The target was a ribosomal RNA small subunit methyltransferase from Streptococcus.

Target sequence: MVDYGSQVLLNSLEFNQGETLLDLGCGYGPLGISLAKVQGIKPTMVDINNRAIDLAKQNANKNGVDADIYQSNIYEKVTGTFDHVISNPPIRAGKQVVHAIISESINYLNVGGDLTIVIQKNKVPQVQKRKWKKFSEMLRF

Starting nanobody, numbered sequentially along the chain: QVQLQESGGGLVQAGGSLRLSCAASGNPSDLRLMGWYRQAPGKEREFVAAIFRSGSALYADSVKGRFTISRDNAKNTVYLQMNSLKPEDTAVYYCASIARAYWGQGTQVTVSS

Predicted complex (target, then binder):
């Protein structure tokens, strides 16, 4: 099930086929896998939680997505640079995680690349939830 | 394409204040997340502050309470008000579009004892 922050990102993001992307805090992979399948980006997907990484690997395989998926505490084990860095950190991650994602991101971007981060504040209107149900049914999670 | 020009650096005594400016040009979406970084001699570049188009700001712990980042969206200009300056604040200060990984050329800030 794709959460609201991931749905907002998927609805607003347009990338070019073959571009590289870092999905930071990927969870079970809704962003990286969806973008790879729909827009042809090449994802690297990381999360601190090993259970999330196991699920992300299963979901990538189920959807036929070739992705580099591994455990990392934010950028700790990440090497190289990317055309895009995206993140939808959970509300519970706290200000220090959001701070690190933002402050360090420029070191992991190719020049002219972009950072996109969803910072969730409060409740999601129910009307917007109906729009995202249709999109999420396209993916096998 | 984003272009960034810093100004306002200089020499200031410890305890003093200085205000840096960053004139930015580019697509408004590319200027959505702007920031300041600094690099002291022999040290790696470090984060100072960041600001969203909304005005929400983030600060490194070392400058929190002393520095204030702000922006004027109509002028595409980002400011860093630096108060209670210390010798360890001596560095080249770089404006950046964090959202698109563009850097300015830097402006020197030197804080004397």
């Amino acid at each position: 099930m794709v959460d609201y922050g991931s749905q907002v990102l998927l609805n607003s993001l347009e990338f070019n086929q073959g571009e590289t992307l870092l999905d930071l805090g990927c969870g079970y992979g809704p962003l990286g896998i969806s973008l790879a399948k729909v827009q042809g980006i090449k994802p690297t997907m990381v999360d601190i939680n090993n259970r999330a990484i196991d699920l992300a690997k299963q979901n990538a395989n189920k959807n036929g997505v070739d992705a580099d998926i591994y455990q990392s505490n934010i950028y700790e084990k990440v090497t190289g640079t990317f055309d895009h860095v995206i993140s939808n950190p959970p509300i519970r991650a706290g200000k220090q995680v959001v701070h690190a994602i933002i402050s360090e991101s420029i070191n992991y971007l190719n020049v002219g690349g972009d950072l996109t981060i969803v910072i969730q504040k409060n409740k999601v209107p129910q009307v917007q939830k109906r729009k995202w149900k249709k999109f999420s049914e396209m993916l096998r999670f | 394409q984003v272009q960034l020009q810093e100004s306002g650096g200089g020499l200031v005594q410890a305890g003093g204040s200085l205000r840096l400016s960053c004139a930015a040009s580019g697509n408004p979406s590319d200027l959505r997340l702007m920031g300041w970084y600094r690099q002291a001699p022999g040290k790696e570049r470090e984060f100072v502050a960041a600001i969203f188009r909304s005005g929400s700001a983030l600060y490194a712990d070392s400058v929190k309470g002393r520095f204030t980042i702000s922006r004027d969206n109509a002028k595409n200009t980002v400011y860093l008000q630096m108060n209670s300056l210390k010798p360890e604040d001596t560095a080249v200060y770089y404006c950046a579009s964090i959202a698109r990984a563009y850097w300015g050329q830097g402006t020197q800030v030197t804080v004397s004892s």

All structures and binding effects described here were computed, and none was measured.

## Step 1: Ile98→Leu and Ala99→Leu

With Ile98→Leu and Ala99→Leu in the binder's CDR3, predicted binding was greatly improved over the starting design. Leu98 kept most of the isoleucine's light contacts, with target Ile102, Ser105, Leu109 and Leu115, while Leu99 retained the main-chain hydrogen bond to target Leu115.

The larger changes were next door. A main-chain bond to target Gly112 passed from binder Arg100 to Ala101, which also settled against target Ile106. Arg100 came to rest on Gly112, giving up its bond to Gly113 and its packing against Asp114. The leucines may have seated the loop better, though neither could be credited alone. This variant became the baseline.

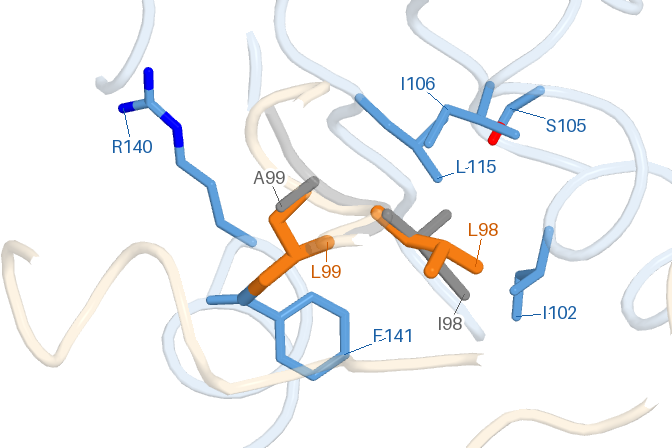
Ile98→Leu and Ala99→Leu near target Ile102, Ser105, Ile106 and Leu115, with old side chains in gray, new ones in orange and target residues in blue. In every panel, a dashed line is a polar contact in that particular model; the description keeps to bonds found in a majority of the models.

## Step 2: Leu98→Asn and Leu99→Ala

The Leu98→Asn, Leu99→Ala variant was predicted to be a far weaker binder than the baseline. It could not be placed reliably on the target. The starting design had tolerated Ala99, so suspicion fell on putting a polar amide near target Ile102, Leu109 and Leu115, although the pair did not isolate that effect.

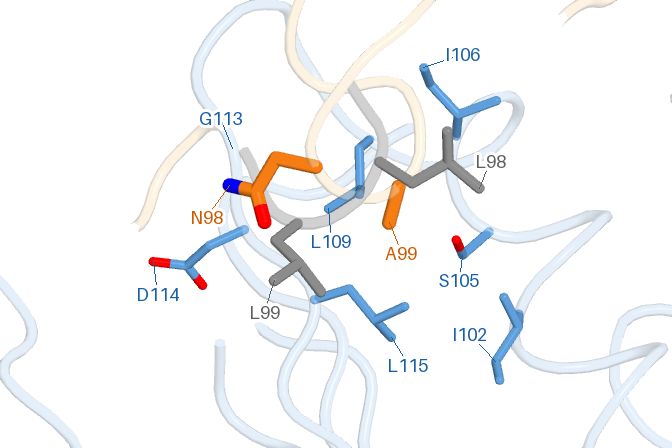
Leu98→Asn and Leu99→Ala laid onto the baseline pose, near target Ile102, Ile106, Leu109 and Leu115.

## Step 3: Arg53→Asp

The Arg53→Asp variant was expected to bind the target more avidly than the baseline. Neither side chain at this CDR2 position touched the target consistently, so the contacts did not explain the gain. Reversing the charge might have altered long-range electrostatics or the loop's shape. Asp53 joined Leu98 and Leu99 in the new baseline.

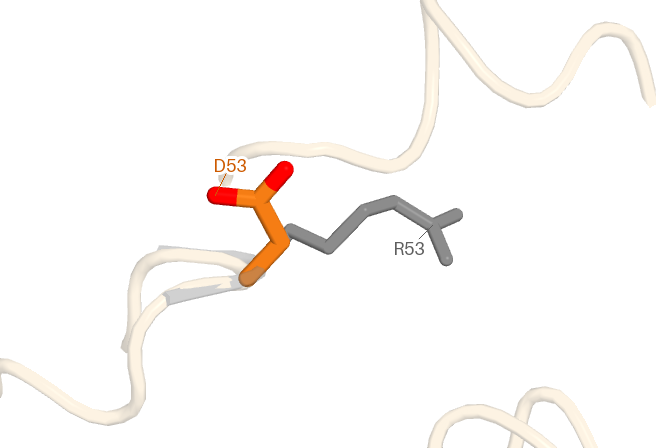
Arg53→Asp, with no target residue close enough to be drawn.

## Step 4: Leu58→Ile and Arg100→Asp

Making Leu58→Ile and Arg100→Asp together would probably have compromised predicted binding severely. No dependable arrangement of the complex emerged. In the baseline, CDR2's Leu58 lay against the target's helical His99 and Ile102. Binder Arg100 rested on target Gly112, hydrogen-bonded to its backbone and formed a salt bridge with Asp114. Replacing that bridge with like charges was a plausible cause, but the isoleucine could have contributed. Both substitutions were dropped.

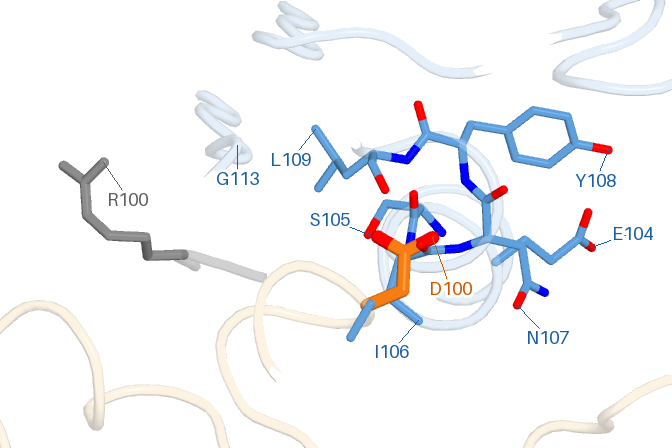
Arg100→Asp laid onto the baseline pose, with target Ser105, Ile106, Leu109 and Gly113 among the residues drawn.

## Step 5: Arg100→Leu

The Arg100→Leu variant was a much weaker binder than the baseline in the prediction, and its position on the target was uncertain. Leucine offered a hydrocarbon surface but could neither pair with target Asp114 nor donate a side-chain hydrogen bond to Gly112. Since a neutral residue sufficed for the loss, arginine's own interactions appeared to matter, beyond simply avoiding repulsion.

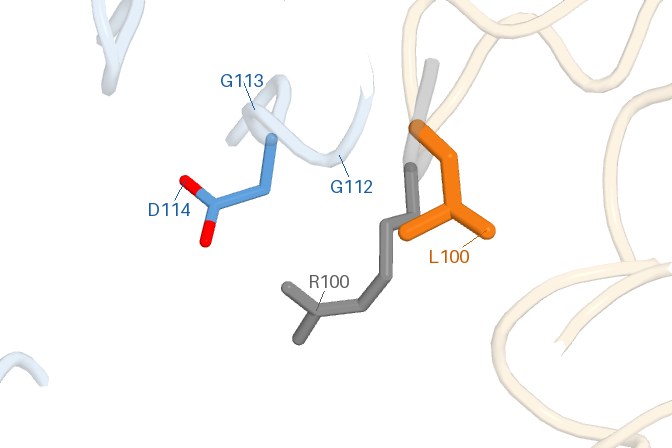
Arg100→Leu laid onto the baseline pose, beside target Gly112, Gly113 and Asp114.

## Step 6: Phe52→Ile and Ser97→Leu

The variant carrying Phe52→Ile and Ser97→Leu was expected to bind far less avidly than the baseline. No trustworthy binding geometry was found. Binder Phe52, in CDR2, had only grazed target Ile102, and Ser97, at the start of CDR3, had only grazed Ile106. Such light contacts did not account for the loss or show which substitution caused it.

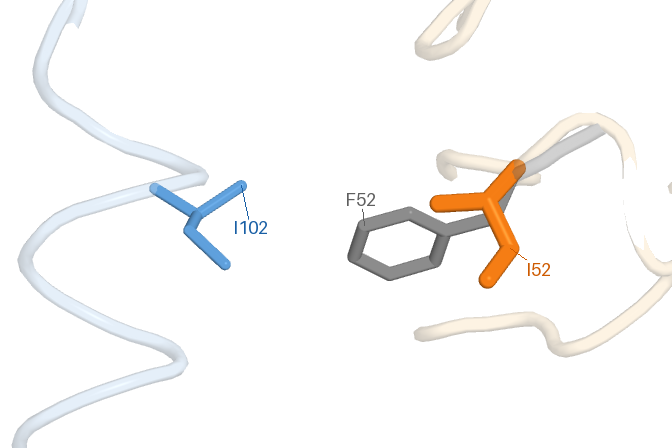
Phe52→Ile laid onto the baseline pose, near target Ile102.

## Step 7: Ser97→Leu

With Ser97→Leu alone, modelled binding was still badly compromised. The leucine made no lasting target contact in place of serine's brush with Ile106. Binder Leu99 gained packing against target Leu115, but Ala101 came away from Ile106. Extra bulk at the base of CDR3 may have displaced the loop, and this substitution could have been enough to explain step 6.

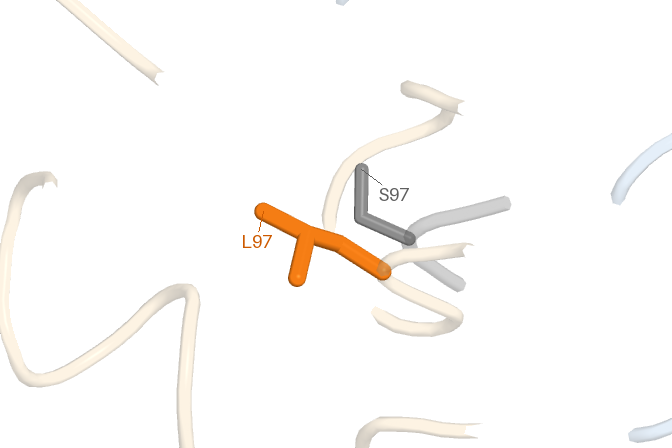
Ser97→Leu, with no target residue within drawing range.

## Step 8: Ala101→Ser

The Ala101→Ser variant was computed to be a far weaker binder than the baseline, with no well-defined place on the target. Binder Ala101 had nestled against target Ile106 and Leu109 while its main chain bonded to Gly112 and Gly113. Serine added only a hydroxyl, but burying that group against hydrocarbon side chains probably cost it favorable interactions with water.

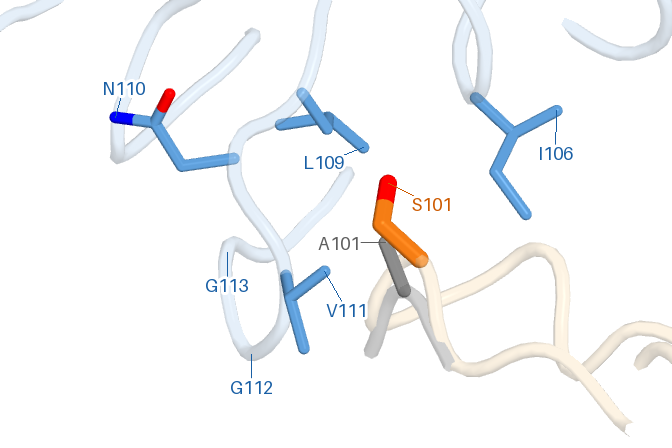
Ala101→Ser laid onto the baseline pose, near target Ile106, Leu109, Gly112 and Gly113.

## Step 9: Leu58→Arg and Ala101→Gly

The Leu58→Arg, Ala101→Gly variant was predicted to bind much less avidly than the baseline. The model could not settle on a complex. Glycine removed the methyl group that met target Ile106 and Leu109 and made the backbone more flexible, while arginine brought a charge to the contact with target His99 and Ile102. Either could have been costly.

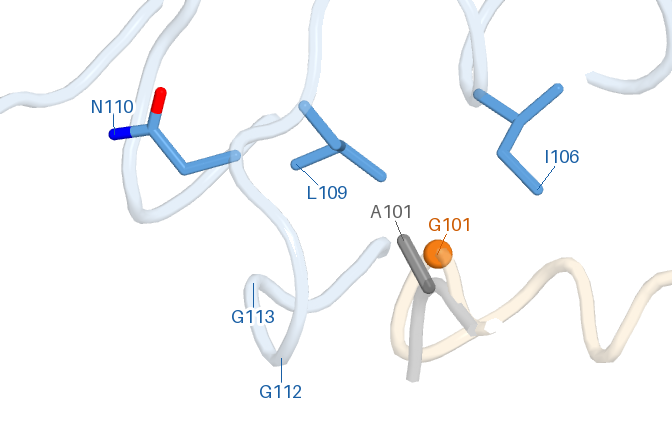
Ala101→Gly laid onto the baseline pose, near target Ile106, Leu109, Gly112 and Gly113.

## Step 10: Arg100→Tyr

Had Arg100→Tyr been made, binding would have been expected to suffer greatly. The binder's placement became unreliable. Tyrosine was large and could donate a hydrogen bond, but it had no positive charge for target Asp114. Alongside leucine and aspartate, it suggested that the site needed arginine's charge and flexible reach.

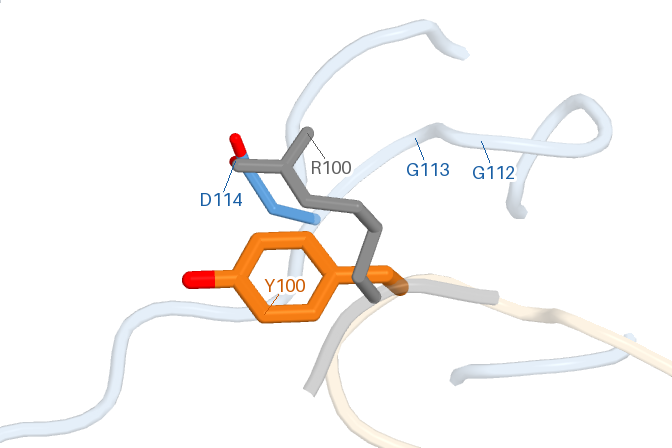
Arg100→Tyr laid onto the baseline pose, beside target Gly112, Gly113 and Asp114.

## Step 11: Leu58→Thr and Leu99→His

The Leu58→Thr, Leu99→His variant was modelled as a much weaker binder than the baseline, and it yielded no convincing complex. Threonine offered less hydrophobic surface to target His99 and Ile102. The binder's new histidine put a polar ring on the residue whose main chain had bonded to target Leu115. Their effects could not be separated.

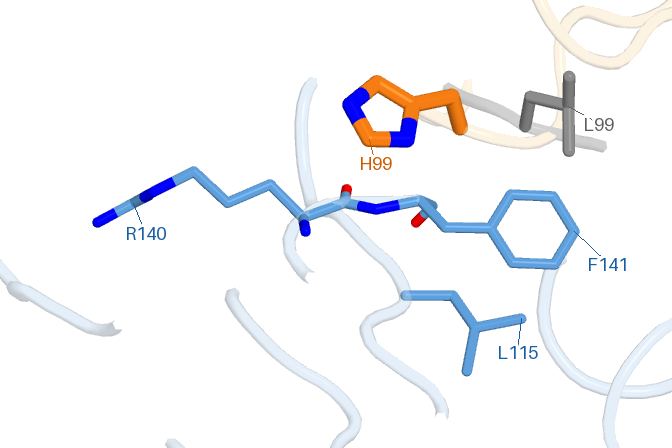
Leu99→His near target Leu115, Arg140 and Phe141.

## Step 12: Arg100→Ser and Ala101→Asp

The variant with Arg100→Ser and Ala101→Asp was predicted to bind far less avidly than the baseline. Its orientation on the target remained unresolved. Serine could not replace the salt bridge to target Asp114, and aspartate would have pressed a charge against Ile106 and Leu109. Both positions had already proved sensitive individually.

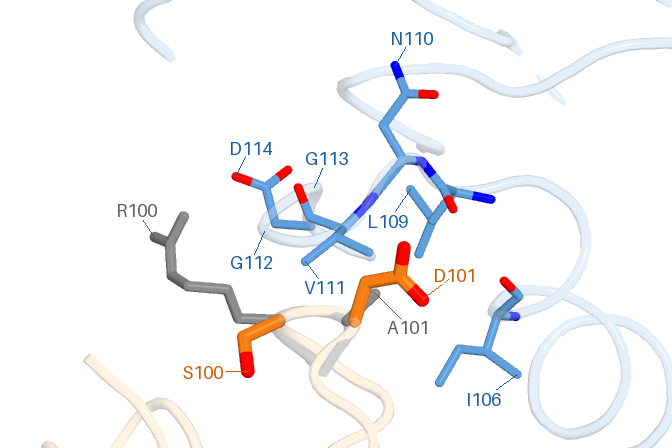
Arg100→Ser and Ala101→Asp laid onto the baseline pose, near target Ile106, Leu109, Gly112 and Asp114.

## Step 13: Ala101→Gln

With Ala101→Gln, computed binding was sharply reduced. The prediction gave no secure placement. Glutamine was both longer and more polar than alanine, and it likely suited neither the hydrophobic niche at target Ile106 and Leu109 nor the close backbone approach to Gly112 and Gly113.

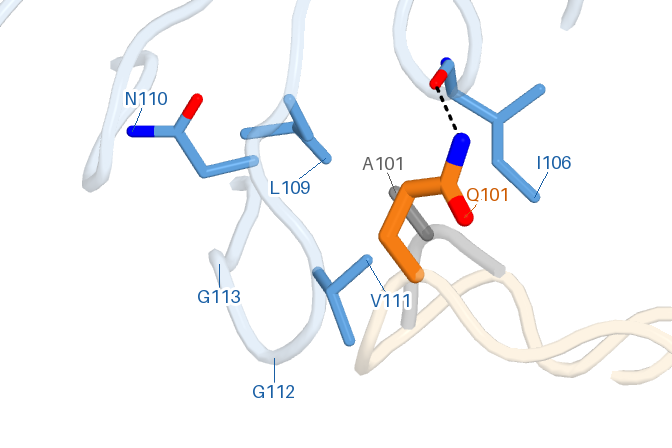
Ala101→Gln near target Ile106, Leu109, Gly112 and Gly113.

## Step 14: Leu33→Val and Leu99→Asn

The Leu33→Val, Leu99→Asn variant was expected to be a far weaker binder than the baseline, and it did not dock convincingly. Valine shortened a CDR1 side chain that had only skimmed target Ile102. Asparagine could in principle have kept the main-chain bond to target Leu115, but it might have favored another loop shape. Neither could be singled out.

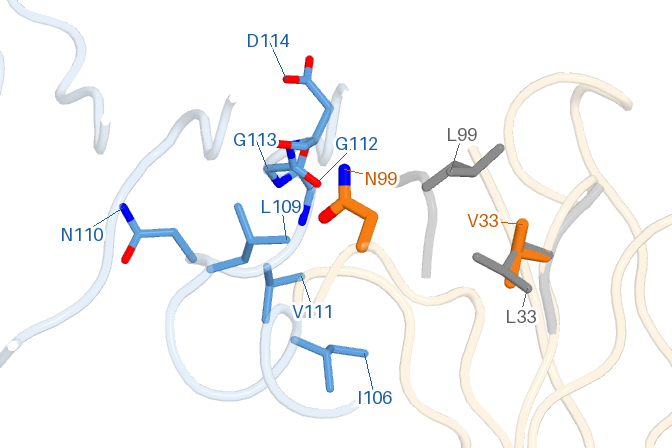
Leu33→Val and Leu99→Asn laid onto the baseline pose, with target Ile106, Leu109 and Gly112 to Asp114 among the residues drawn.

## Step 15: Leu99→Ser

The Leu99→Ser variant was predicted to bind much less avidly than the baseline. The main-chain bond to target Leu115 disappeared, and binder Ser99 and Leu33 met target Phe141 instead. Binder Ala101 also lost touch with target Ile106. Since both alanine and leucine had supported the Leu115 bond, a nonpolar side chain here seemed to help hold the backbone in place.

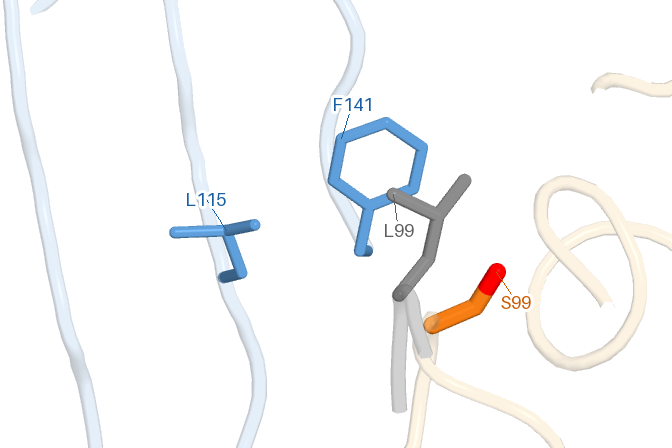
Leu99→Ser beside target Leu115 and Phe141.

## Step 16: Ser97→Tyr

Introducing Ser97→Tyr was expected to impair binding severely. The tyrosine found no stable partner on the target, and the binder shifted. Its Leu99 reached target Phe141 and its Ala101 moved from Ile106 to Val111, while Arg100 and Tyr102 lost their packing against target Gly112 and Val111, respectively. As with leucine, bulk at position 97 appeared to unseat CDR3.

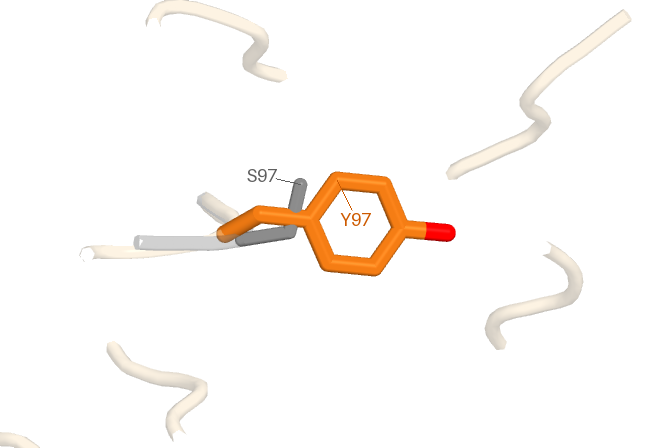
Ser97→Tyr with the baseline binder laid onto the new pose and no target residue close enough to be drawn.

## Step 17: Leu58→Ile and Ala101→Val

The Leu58→Ile, Ala101→Val variant was predicted to be a weaker binder than the baseline. Binder Ile58 still met target His99 and Ile102, and Val101 kept alanine's packing and main-chain bonds. Only the packing of framework Tyr37 against target Ser103 was lost. Staying hydrophobic seemed to preserve the binding mode, though either branched side chain may have fitted less well.

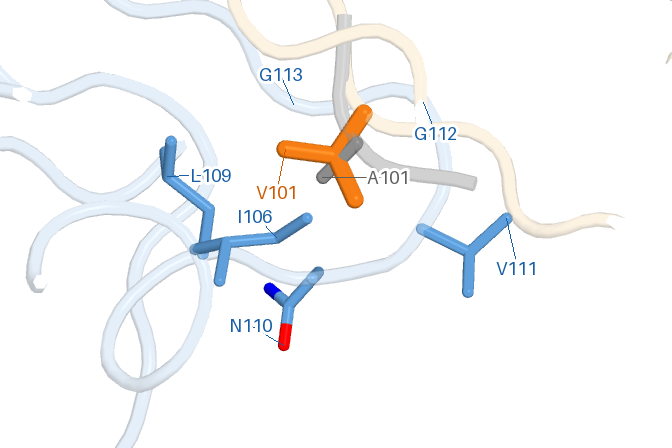
Ala101→Val near target Ile106, Leu109, Gly112 and Gly113.

## Step 18: Phe52→Pro

The Phe52→Pro variant was predicted to bind less avidly than the baseline. A faint contact with target Ile102 gave way to an equally faint one with Phe141. That exchange explained little, though proline may have constrained CDR2 unfavorably. Phe52 was retained.

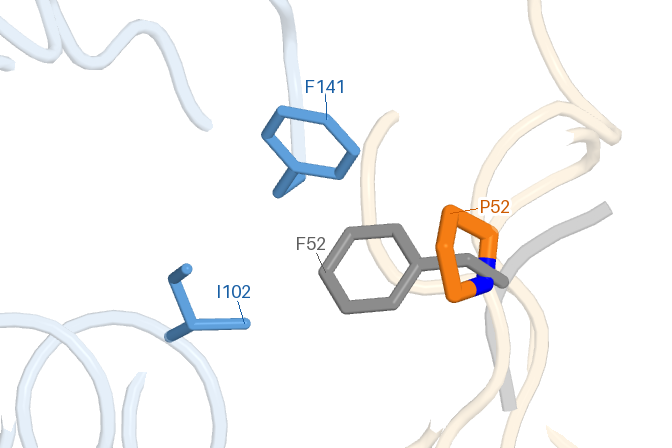
Phe52→Pro near target Ile102 and Phe141.

## The final design

The best design was the baseline from step 3, carrying Arg53→Asp, Ile98→Leu and Ala99→Leu. It had a confidently modelled interface and was predicted to bind far better than the starting nanobody.

Final sequence: QVQLQESGGGLVQAGGSLRLSCAASGNPSDLRLMGWYRQAPGKEREFVAAIFDSGSALYADSVKGRFTISRDNAKNTVYLQMNSLKPEDTAVYYCASLLRAYWGQGTQVTVSS

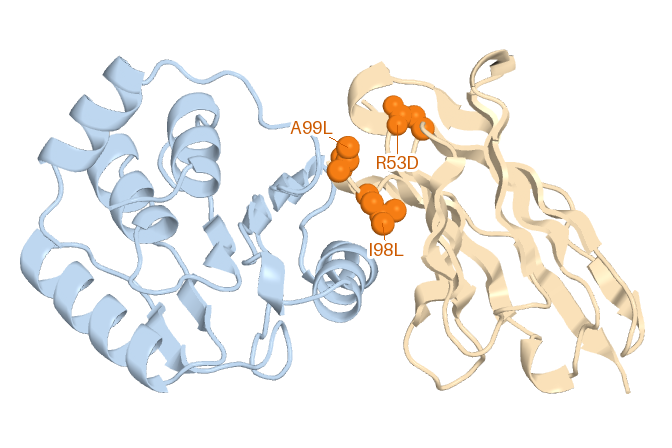
The whole final complex, with the target in pale blue, the binder in pale orange and the side chains that differ from the start as orange spheres.

## What the target wanted

The predictions favored a CDR3 whose backbone ran along the target's strand, with binder Leu99 bonded to Leu115 and Ala101 to Gly112 and Gly113. They favored arginine at 100, to reach target Asp114 and the Gly112 backbone, and a small nonpolar alanine at 101, against Ile106 and Leu109. Leucines did best at 98, against target Ile102, and at 99. Binder Tyr102 covered target Val111 and Gly112.

The target's helix was met mainly by hydrophobic and aromatic side chains. Binder Leu58 lay on His99 and Ile102, Phe47 on Ser103 and Trp103 on Ile106, while Tyr37 contacted Ser103 and Ile106 and hydrogen-bonded to the Ser103 backbone. Of these, only Leu58 was varied, and never alone. Away from the contacts, aspartate was favored over arginine at binder position 53, for reasons that remained unclear.

The predictions argued against bulk at binder position 97, replacement of Arg100, polar side chains at 99 or 101 (and probably 98), and proline at 52.